Target, a BLUF domain-containing protein from a Planctomycetota bacterium: MIYQMTYVSKVADGVTLSDCKAIAAHSEKNNARDGVTGCLMLCDGWFLQVLEGAIGAVNRIYERIIKDPRHRYPTILGAGYQMQRNFPVWQMRLVHVRDIEAIAAVIRRYHASSAFDPISLTSESCISLLNDPMALEDSNRKGP

Starting binder, a nanobody: EVQLVESGGGLVQAGGSLRLSCVASGIDADLDYAAWYRQPPGNERDWVATIVDGKTYYADSVKGRFTVSRDNAKNTLYLQMNSLEPEDTATYYCWDYDRDIWGQGTLVTVSS

Predicted complex (target, then binder):
Amino acid sequence: MIYQMTYVSKVADGVTLSDCKAIAAHSEKNNARDGVTGCLMLCDGWFLQVLEGAIGAVNRIYERIIKDPRHRYPTILGAGYQMQRNFPVWQMRLVHVRDIEAIAAVIRRYHASSAFDPISLTSESCISLLNDPMALEDSNRKGP
Amino acid sequence: EVQLVESGGGLVQAGGSLRLSCVASGIDADLDYAAWYRQPPGNERDWVATIVDGKTYYADSVKGRFTVSRDNAKNTLYLQMNSLEPEDTATYYCWDYDRDIWGQGTLVTVSS
């Protein structure tokens, strides 16, 4: 059994993509040390993140995450045991959704309105969004 | 293995200044992502300032009065505290984010 926690937060003013890459790099280093895997998505001024591992490790990492001044209002969407990891090969996968309109259909699958509202996501829908092929394609796209 | 040691605390009158130091020691000691917290008597630790990836962030209560900085060659984090007020009285702690370790604290007392 693997403990999984999903949370969302609002990206703080002035935080750049370079800052987000640095956040992911720090997460990779710390997660590798603690046997934690996960994914961090940057989308529409929000962070969406999943952490997977031993319950103590995940909770200790979250305690540090909420102290990071580069985001505000961290909100846990769900936490619990899973049969297996969703991101087993990633200490921290970074997914950057550049064009929210390009995934509007995927976003509408989980929301009553057309507006992106990660606070209303369930843990399950957050995981599905983090694994979405269109978000991954957009994140991997070269150029502006 | 990595240890943090704060110093520079003491008794100072309101309006005065102090400079706190936090030295990181040990193999591969660095302070790439580090912060100052303070614990007023009888209260919980409050965030003061963070330095990460060359950028600095401050709690509203200390903006314009406190400056966090780092000397990479010495693995030392600094907190310059100016225009001190009695409300700044606390034990000040250095925190290393990546290692999740704290120093022992240094007491700052600001008298009126």

The target site combines helical residues, from Asp19 to Asn30 and from Arg60 to Lys67, with loops at Asp13 to Thr16 and Asp68 to Arg70. Numbering is sequential along each chain, not an antibody scheme.

None of these binders has been made or assayed; all structures and outcomes are computed. Each round modifies the parent sequence, meaning the best design so far.

## Round 1: D30S/D98P

Binder Asp30 in CDR1 only grazes target Lys29. Asp98 in CDR3 hydrogen-bonds to target His26 and Asn30, forms a salt bridge with Lys29, and makes backbone hydrogen bonds to Arg33 and Arg64. Predicted binding after D30S/D98P is far worse than that of the parent sequence.

No reliable pose emerges. Proline removes both a carboxylate and a backbone NH, making it the likelier cause, although the pair does not isolate it.

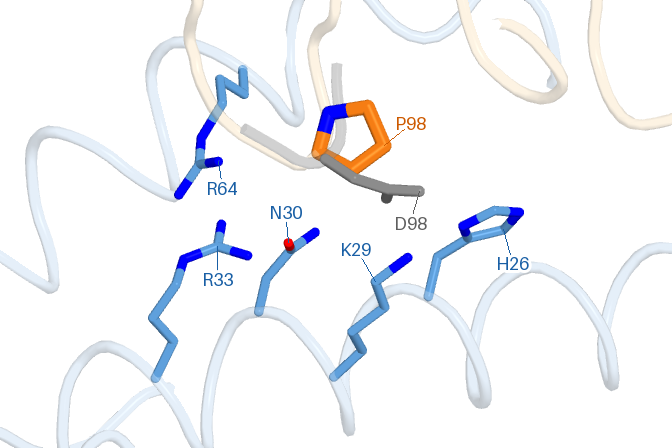
D98P overlaid on the parent pose near target His26, Asn30 and Arg64, with the old side chain gray, the new one orange and target residues blue. Dashes in these pictures mark polar contacts in a single prediction; the description keeps to bonds found in a majority of the models.

## Round 2: K55S/Y97F

Binder Lys55 in CDR2 forms a salt bridge with target Asp19, while Tyr97 in CDR3 lies against target Arg64 and bonds to it through the backbone. After K55S/Y97F, the binder likely binds more loosely in the model.

Phe97 keeps the tyrosine's contacts, but Ser55 hardly reaches Asp19, and binder Asp98 loses its backbone bond to Arg64. The missing charge pair may explain part of the decline.

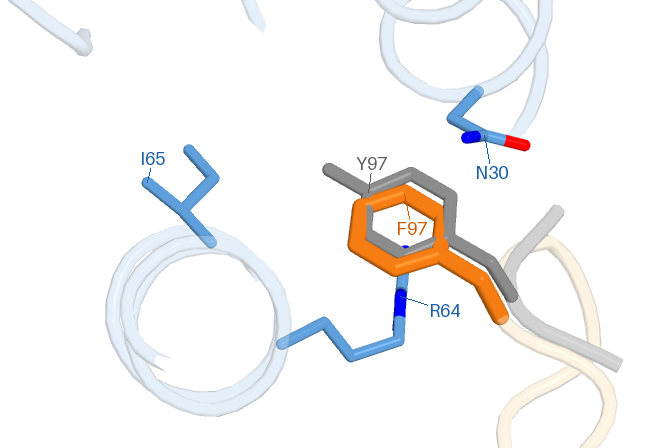
Y97F beside target Asn30, Arg64 and Ile65.

## Round 3: V52D/D53L

In CDR2, Val52 rests on target Arg70, and Asp53 pairs with that arginine while touching target Ala22. One would expect the V52D/D53L variant to bind more weakly than the parent sequence.

Asp52 takes over the salt bridge and bonds to target His26, but Leu53 finds no stable partner. Binder Tyr97 also loses its backbone bond to target Arg64. New contacts with target Lys67 and Asp19 apparently do not compensate.

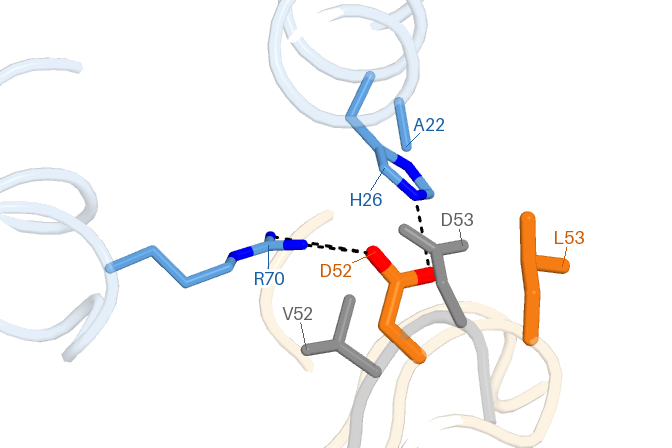
V52D/D53L beside target Ala22, His26 and Arg70.

## Round 4: T50Y/D100E

Binder Thr50 in CDR2 sits against target Pro69, and Asp100 in CDR3 against target Arg64. Computed binding after T50Y/D100E is far worse than that of the parent sequence.

The variant cannot be placed with confidence. Tyrosine may crowd Pro69, but either enlarged side chain could be responsible.

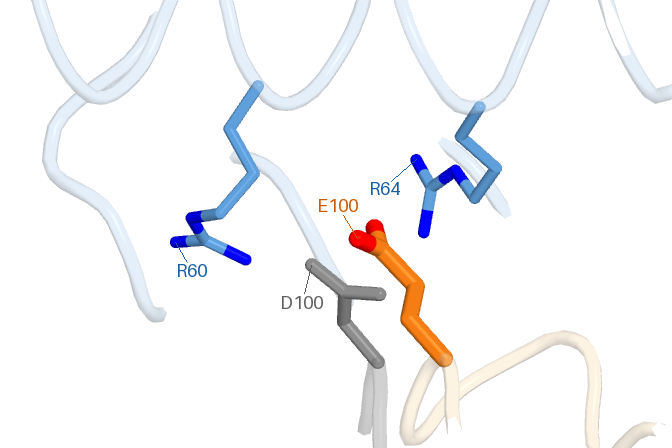
D100E beside target Arg60 and Arg64.

## Round 5: Y97F/D100E

Binder Tyr97 and Asp100 both lean on target Arg64. After Y97F/D100E, the binder is predicted to bind much more loosely.

There is no dependable pose to inspect. Both substitutions look conservative, but each has already appeared in an unfavorable pair, so their effects remain entangled.

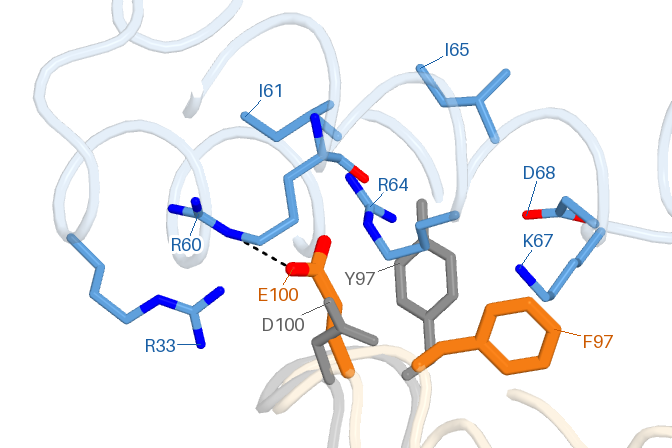
Y97F/D100E near target Arg60, Arg64 and Lys67.

## Round 6: D98S

Binder Asp98, which engages target His26, Lys29, Asn30, Arg33 and Arg64, now changes alone. One would expect the D98S variant to bind far more weakly than the parent sequence.

No convincing complex results, and here a single substitution is responsible. Serine is shorter and neutral, and probably cannot reproduce the carboxylate's hydrogen bonds to His26 and Asn30.

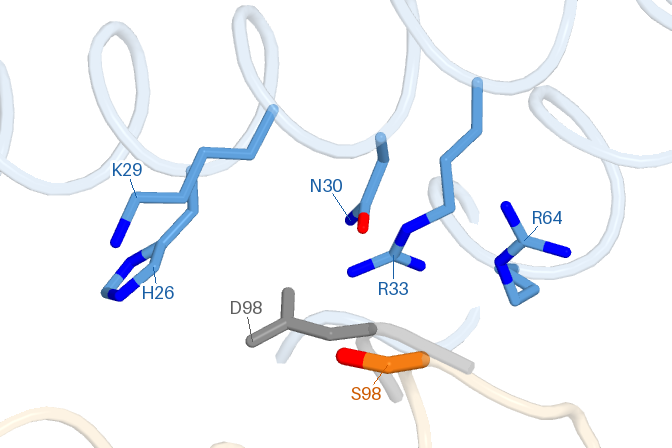
D98S among target His26, Lys29, Asn30, Arg33 and Arg64.

## Round 7: D98S/R99K

The same substitution at binder Asp98 is joined by one at Arg99, which only brushes target Arg33 and Arg64. Modelled binding after D98S/R99K is far worse than that of the parent sequence.

The placement is again uncertain. Exchanging one peripheral positive charge for another seemingly does nothing to replace the aspartate.

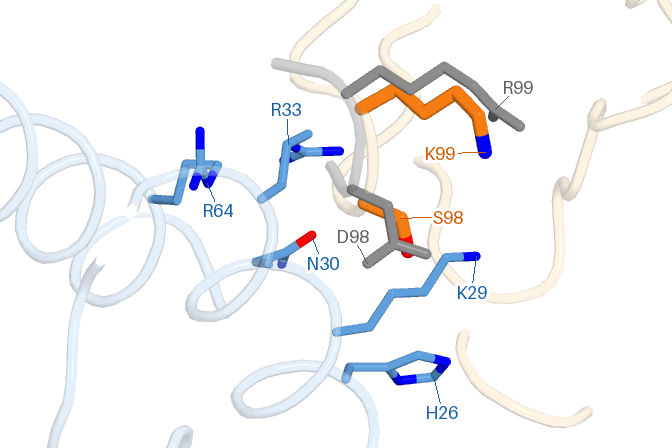
D98S/R99K near target His26, Asn30, Arg33 and Arg64.

## Round 8: K55Y/D98A

Binder Lys55 pairs with target Asp19, and binder Asp98 with target Lys29 amid its hydrogen bonds. After K55Y/D98A, the binder is expected to bind much more loosely.

No trustworthy pose is found. Alanine has no polar side chain, so the loss at 98 could suffice, leaving the effect of Tyr55 unknown.

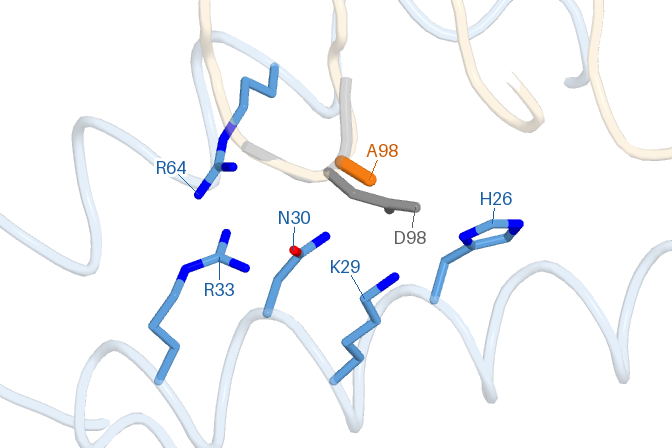
D98A overlaid on the parent pose near target His26, Lys29 and Asn30.

## Round 9: Y33K/Y97L

Binder Tyr33 in CDR1 contacts target His26 and Asp68, hydrogen-bonding to the latter; binder Tyr97 rests on target Arg64. One would expect the Y33K/Y97L variant to bind far more weakly than the parent sequence.

Its contacts cannot be read reliably. Lysine might pair with Asp68, but could also be repelled by target Arg70, and Leu97 may contribute.

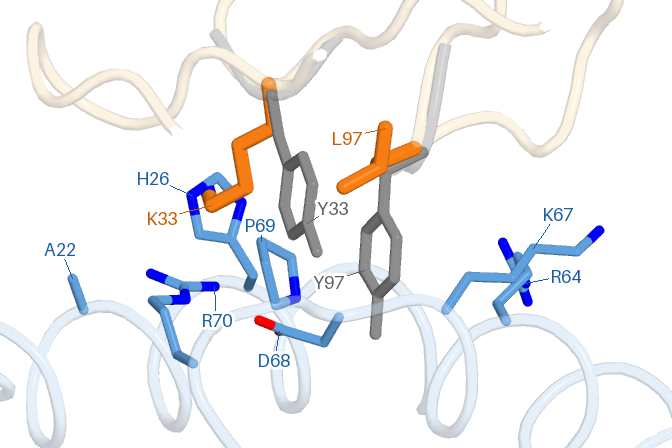
Y33K/Y97L overlaid on the parent pose near target His26, Arg64, Asp68 and Arg70.

## Round 10: V52Q/D100N

Binder Val52 and Asp100 touch target Arg70 and Arg64, respectively. Predicted binding after V52Q/D100N is far worse than that of the parent sequence, which is still the starting design.

The model settles on no clear arrangement. A longer, polar glutamine may fit poorly in valine's place, but neither substitution is tested alone.

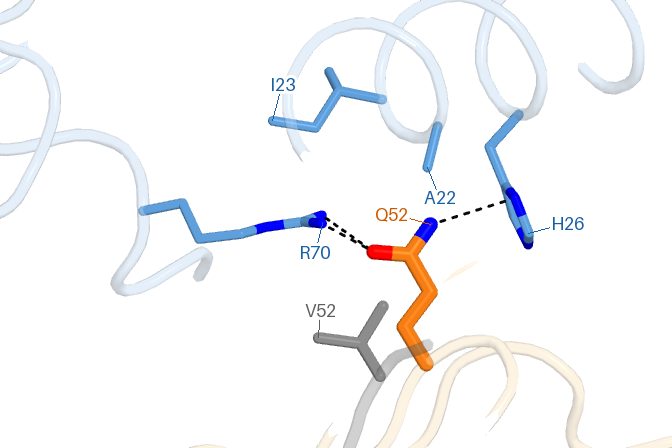
V52Q beside target Ala22, Ile23, His26 and Arg70.

## Round 11: Y33M

Binder Tyr33 lies against target His26 and Asp68 and hydrogen-bonds to Asp68. After Y33M, the binder likely binds tighter in the model, and this variant becomes the parent sequence.

Met33 contacts target Asp68 and Arg70. A flexible, nonpolar chain may fit this loop better than a rigid ring. The gain comes although the tyrosine's hydrogen bond is gone and binder Asp98 loses its salt bridge with target Lys29 and its backbone bond to Arg64.

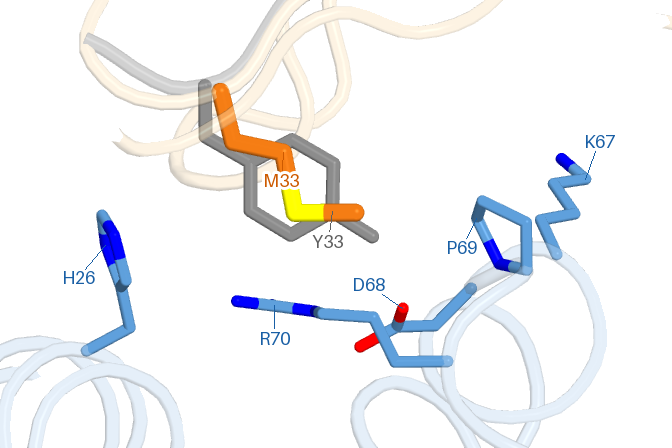
Y33M near target His26, Asp68 and Arg70.

## Round 12: T50S/V52N

Binder Thr50 and Val52 cover the neighboring target residues Pro69 and Arg70. One would expect the T50S/V52N variant to bind far more weakly than the new parent sequence.

Both replacements keep their partners. Binder Met33 shifts from target Asp68 to His26, and binder Tyr37 and Asp100 gain polar contacts with target Lys67. Those gains may be outweighed by lost nonpolar surface against the loop.

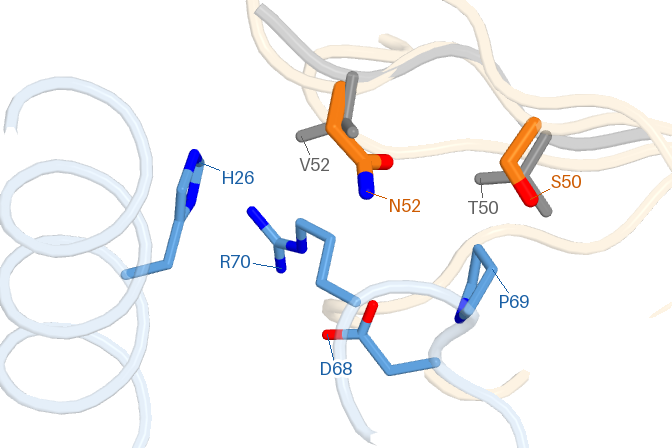
T50S/V52N beside target His26, Asp68, Pro69 and Arg70.

## Round 13: T50S

This substitution removes just a methyl group from binder Thr50, which touches target Pro69. Computed binding after T50S is far worse than that of the parent sequence, so it could account for the previous result.

Ser50 still meets Pro69, binder Asp53 gains a bond to target His26, and binder Asp100 sits near the like-charged target Glu63. These contacts do not readily explain so large a drop; threonine's branched shape may matter.

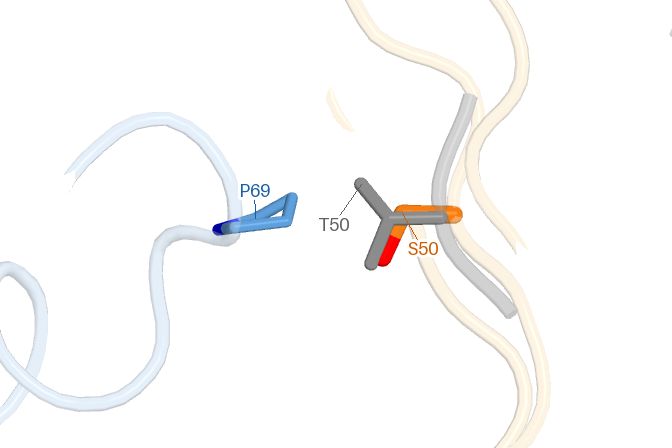
T50S beside target Pro69.

## Round 14: K55R/Y57W

In CDR2, Lys55 pairs with target Asp19, and Tyr57 lies over target Pro69 and Arg70. After K55R/Y57W, the binder is predicted to bind tighter, and both substitutions join Y33M in the parent sequence.

Arg55 keeps the salt bridge and adds a hydrogen bond to the backbone of target Gly14. Trp57 retains the tyrosine's partners and extends to target Gly14 and Val15, while binder Tyr97 picks up target His26. The larger side chains probably help by reaching a second loop, though neither can take sole credit.

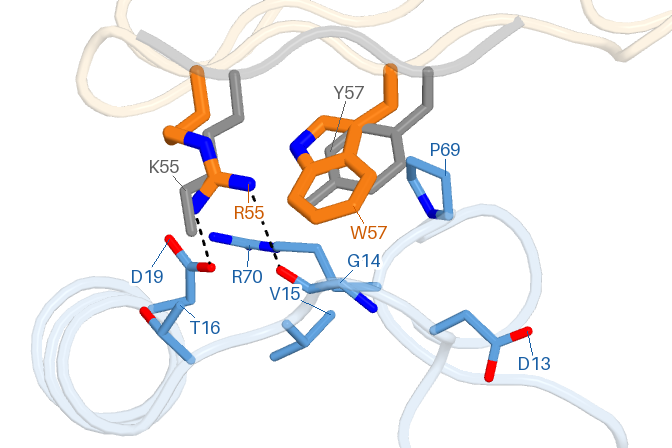
K55R/Y57W near target Gly14, Val15, Asp19, Pro69 and Arg70.

## Round 15: Y97N/D100L

Binder Tyr97 now contacts target His26 and Arg64, while Asp100 touches that arginine close to target Glu63. One would expect the Y97N/D100L variant to bind more tightly than the parent sequence, and both substitutions are carried forward.

Asn97 rests on Arg64 and hydrogen-bonds with it, including to its backbone. Leu100 lies across target Arg60, Glu63 and Arg64, plausibly replacing charge repulsion with packing against their aliphatic stems. Binder Tyr37 and Trp102 gain contact with target Lys67, and Asp53 bonds to target His26, while Trp95 leaves Arg64. Each substitution's share is unresolved.

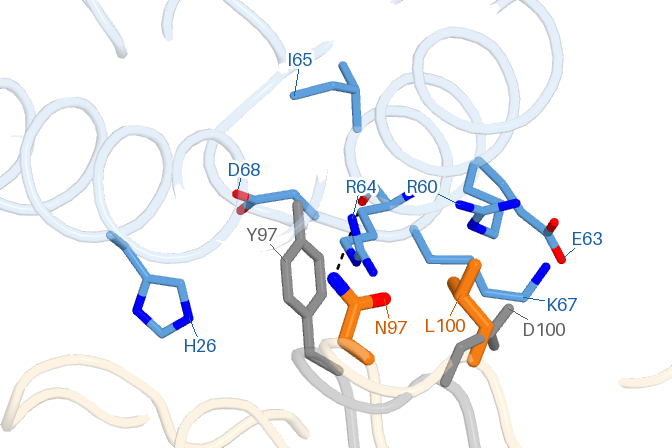
Y97N/D100L near target His26, Arg60, Glu63 and Arg64.

## Round 16: D53E/D98E

Binder Asp53 and Asp98 both hydrogen-bond to target His26. The first also engages target Ala22 and Arg70, the second Asn30 and Arg64. Predicted binding after D53E/D98E is far worse than that of the parent sequence, which is retained.

No credible pose remains. Since charge is preserved, side-chain length probably matters at one or both positions.

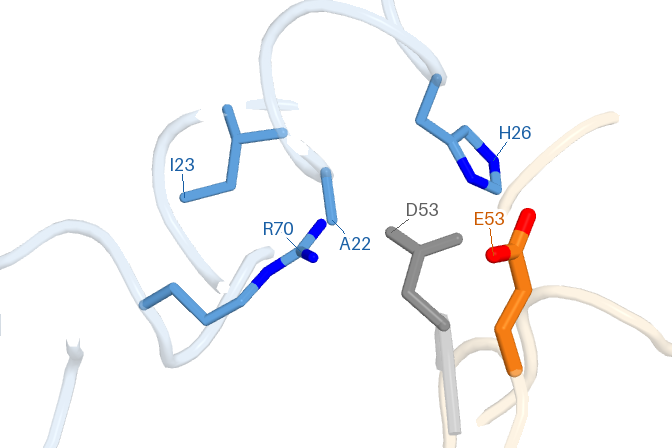
D53E overlaid on the parent pose near target Ala22, Ile23, His26 and Arg70.

## What the predictions favor

The best design carries Y33M/K55R/Y57W/Y97N/D100L, has a confidently modelled interface, and is predicted to bind far better than the start: EVQLVESGGGLVQAGGSLRLSCVASGIDADLDMAAWYRQPPGNERDWVATIVDGRTWYADSVKGRFTVSRDNAKNTLYLQMNSLEPEDTATYYCWDNDRLIWGQGTLVTVSS

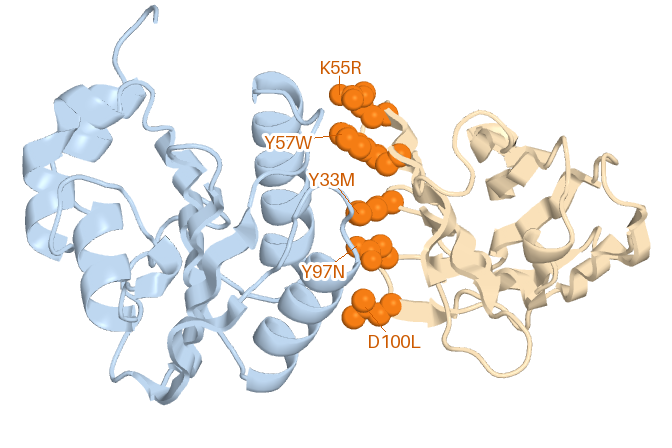
The final complex, with the target pale blue, the binder pale orange and the substituted side chains as orange spheres.

Over the target's Asp68 to Arg70 loop, the predictions favor a largely nonpolar binder surface of Met33, Trp47, Thr50, Val52 and Trp57. Around it they favor well-placed charges: binder Asp98 at target His26 and Asn30, Asp53 at target His26 and Arg70, and Arg55 at target Asp19 and Gly14. Along the target's Arg60 to Lys67 helix, they favor a small amide at binder position 97 together with leucine at 100, while binder Tyr37, Trp95 and Trp102 surround the lysine.

The clearest changes to avoid are serine at binder positions 98 and 50, each strongly unfavorable alone. Evidence from paired substitutions also argues against other replacements of Asp98, tyrosine at 50, lysine at 33, polar residues at 52, replacing Asp53, losing the positive charge at 55, and glutamate or asparagine at 100.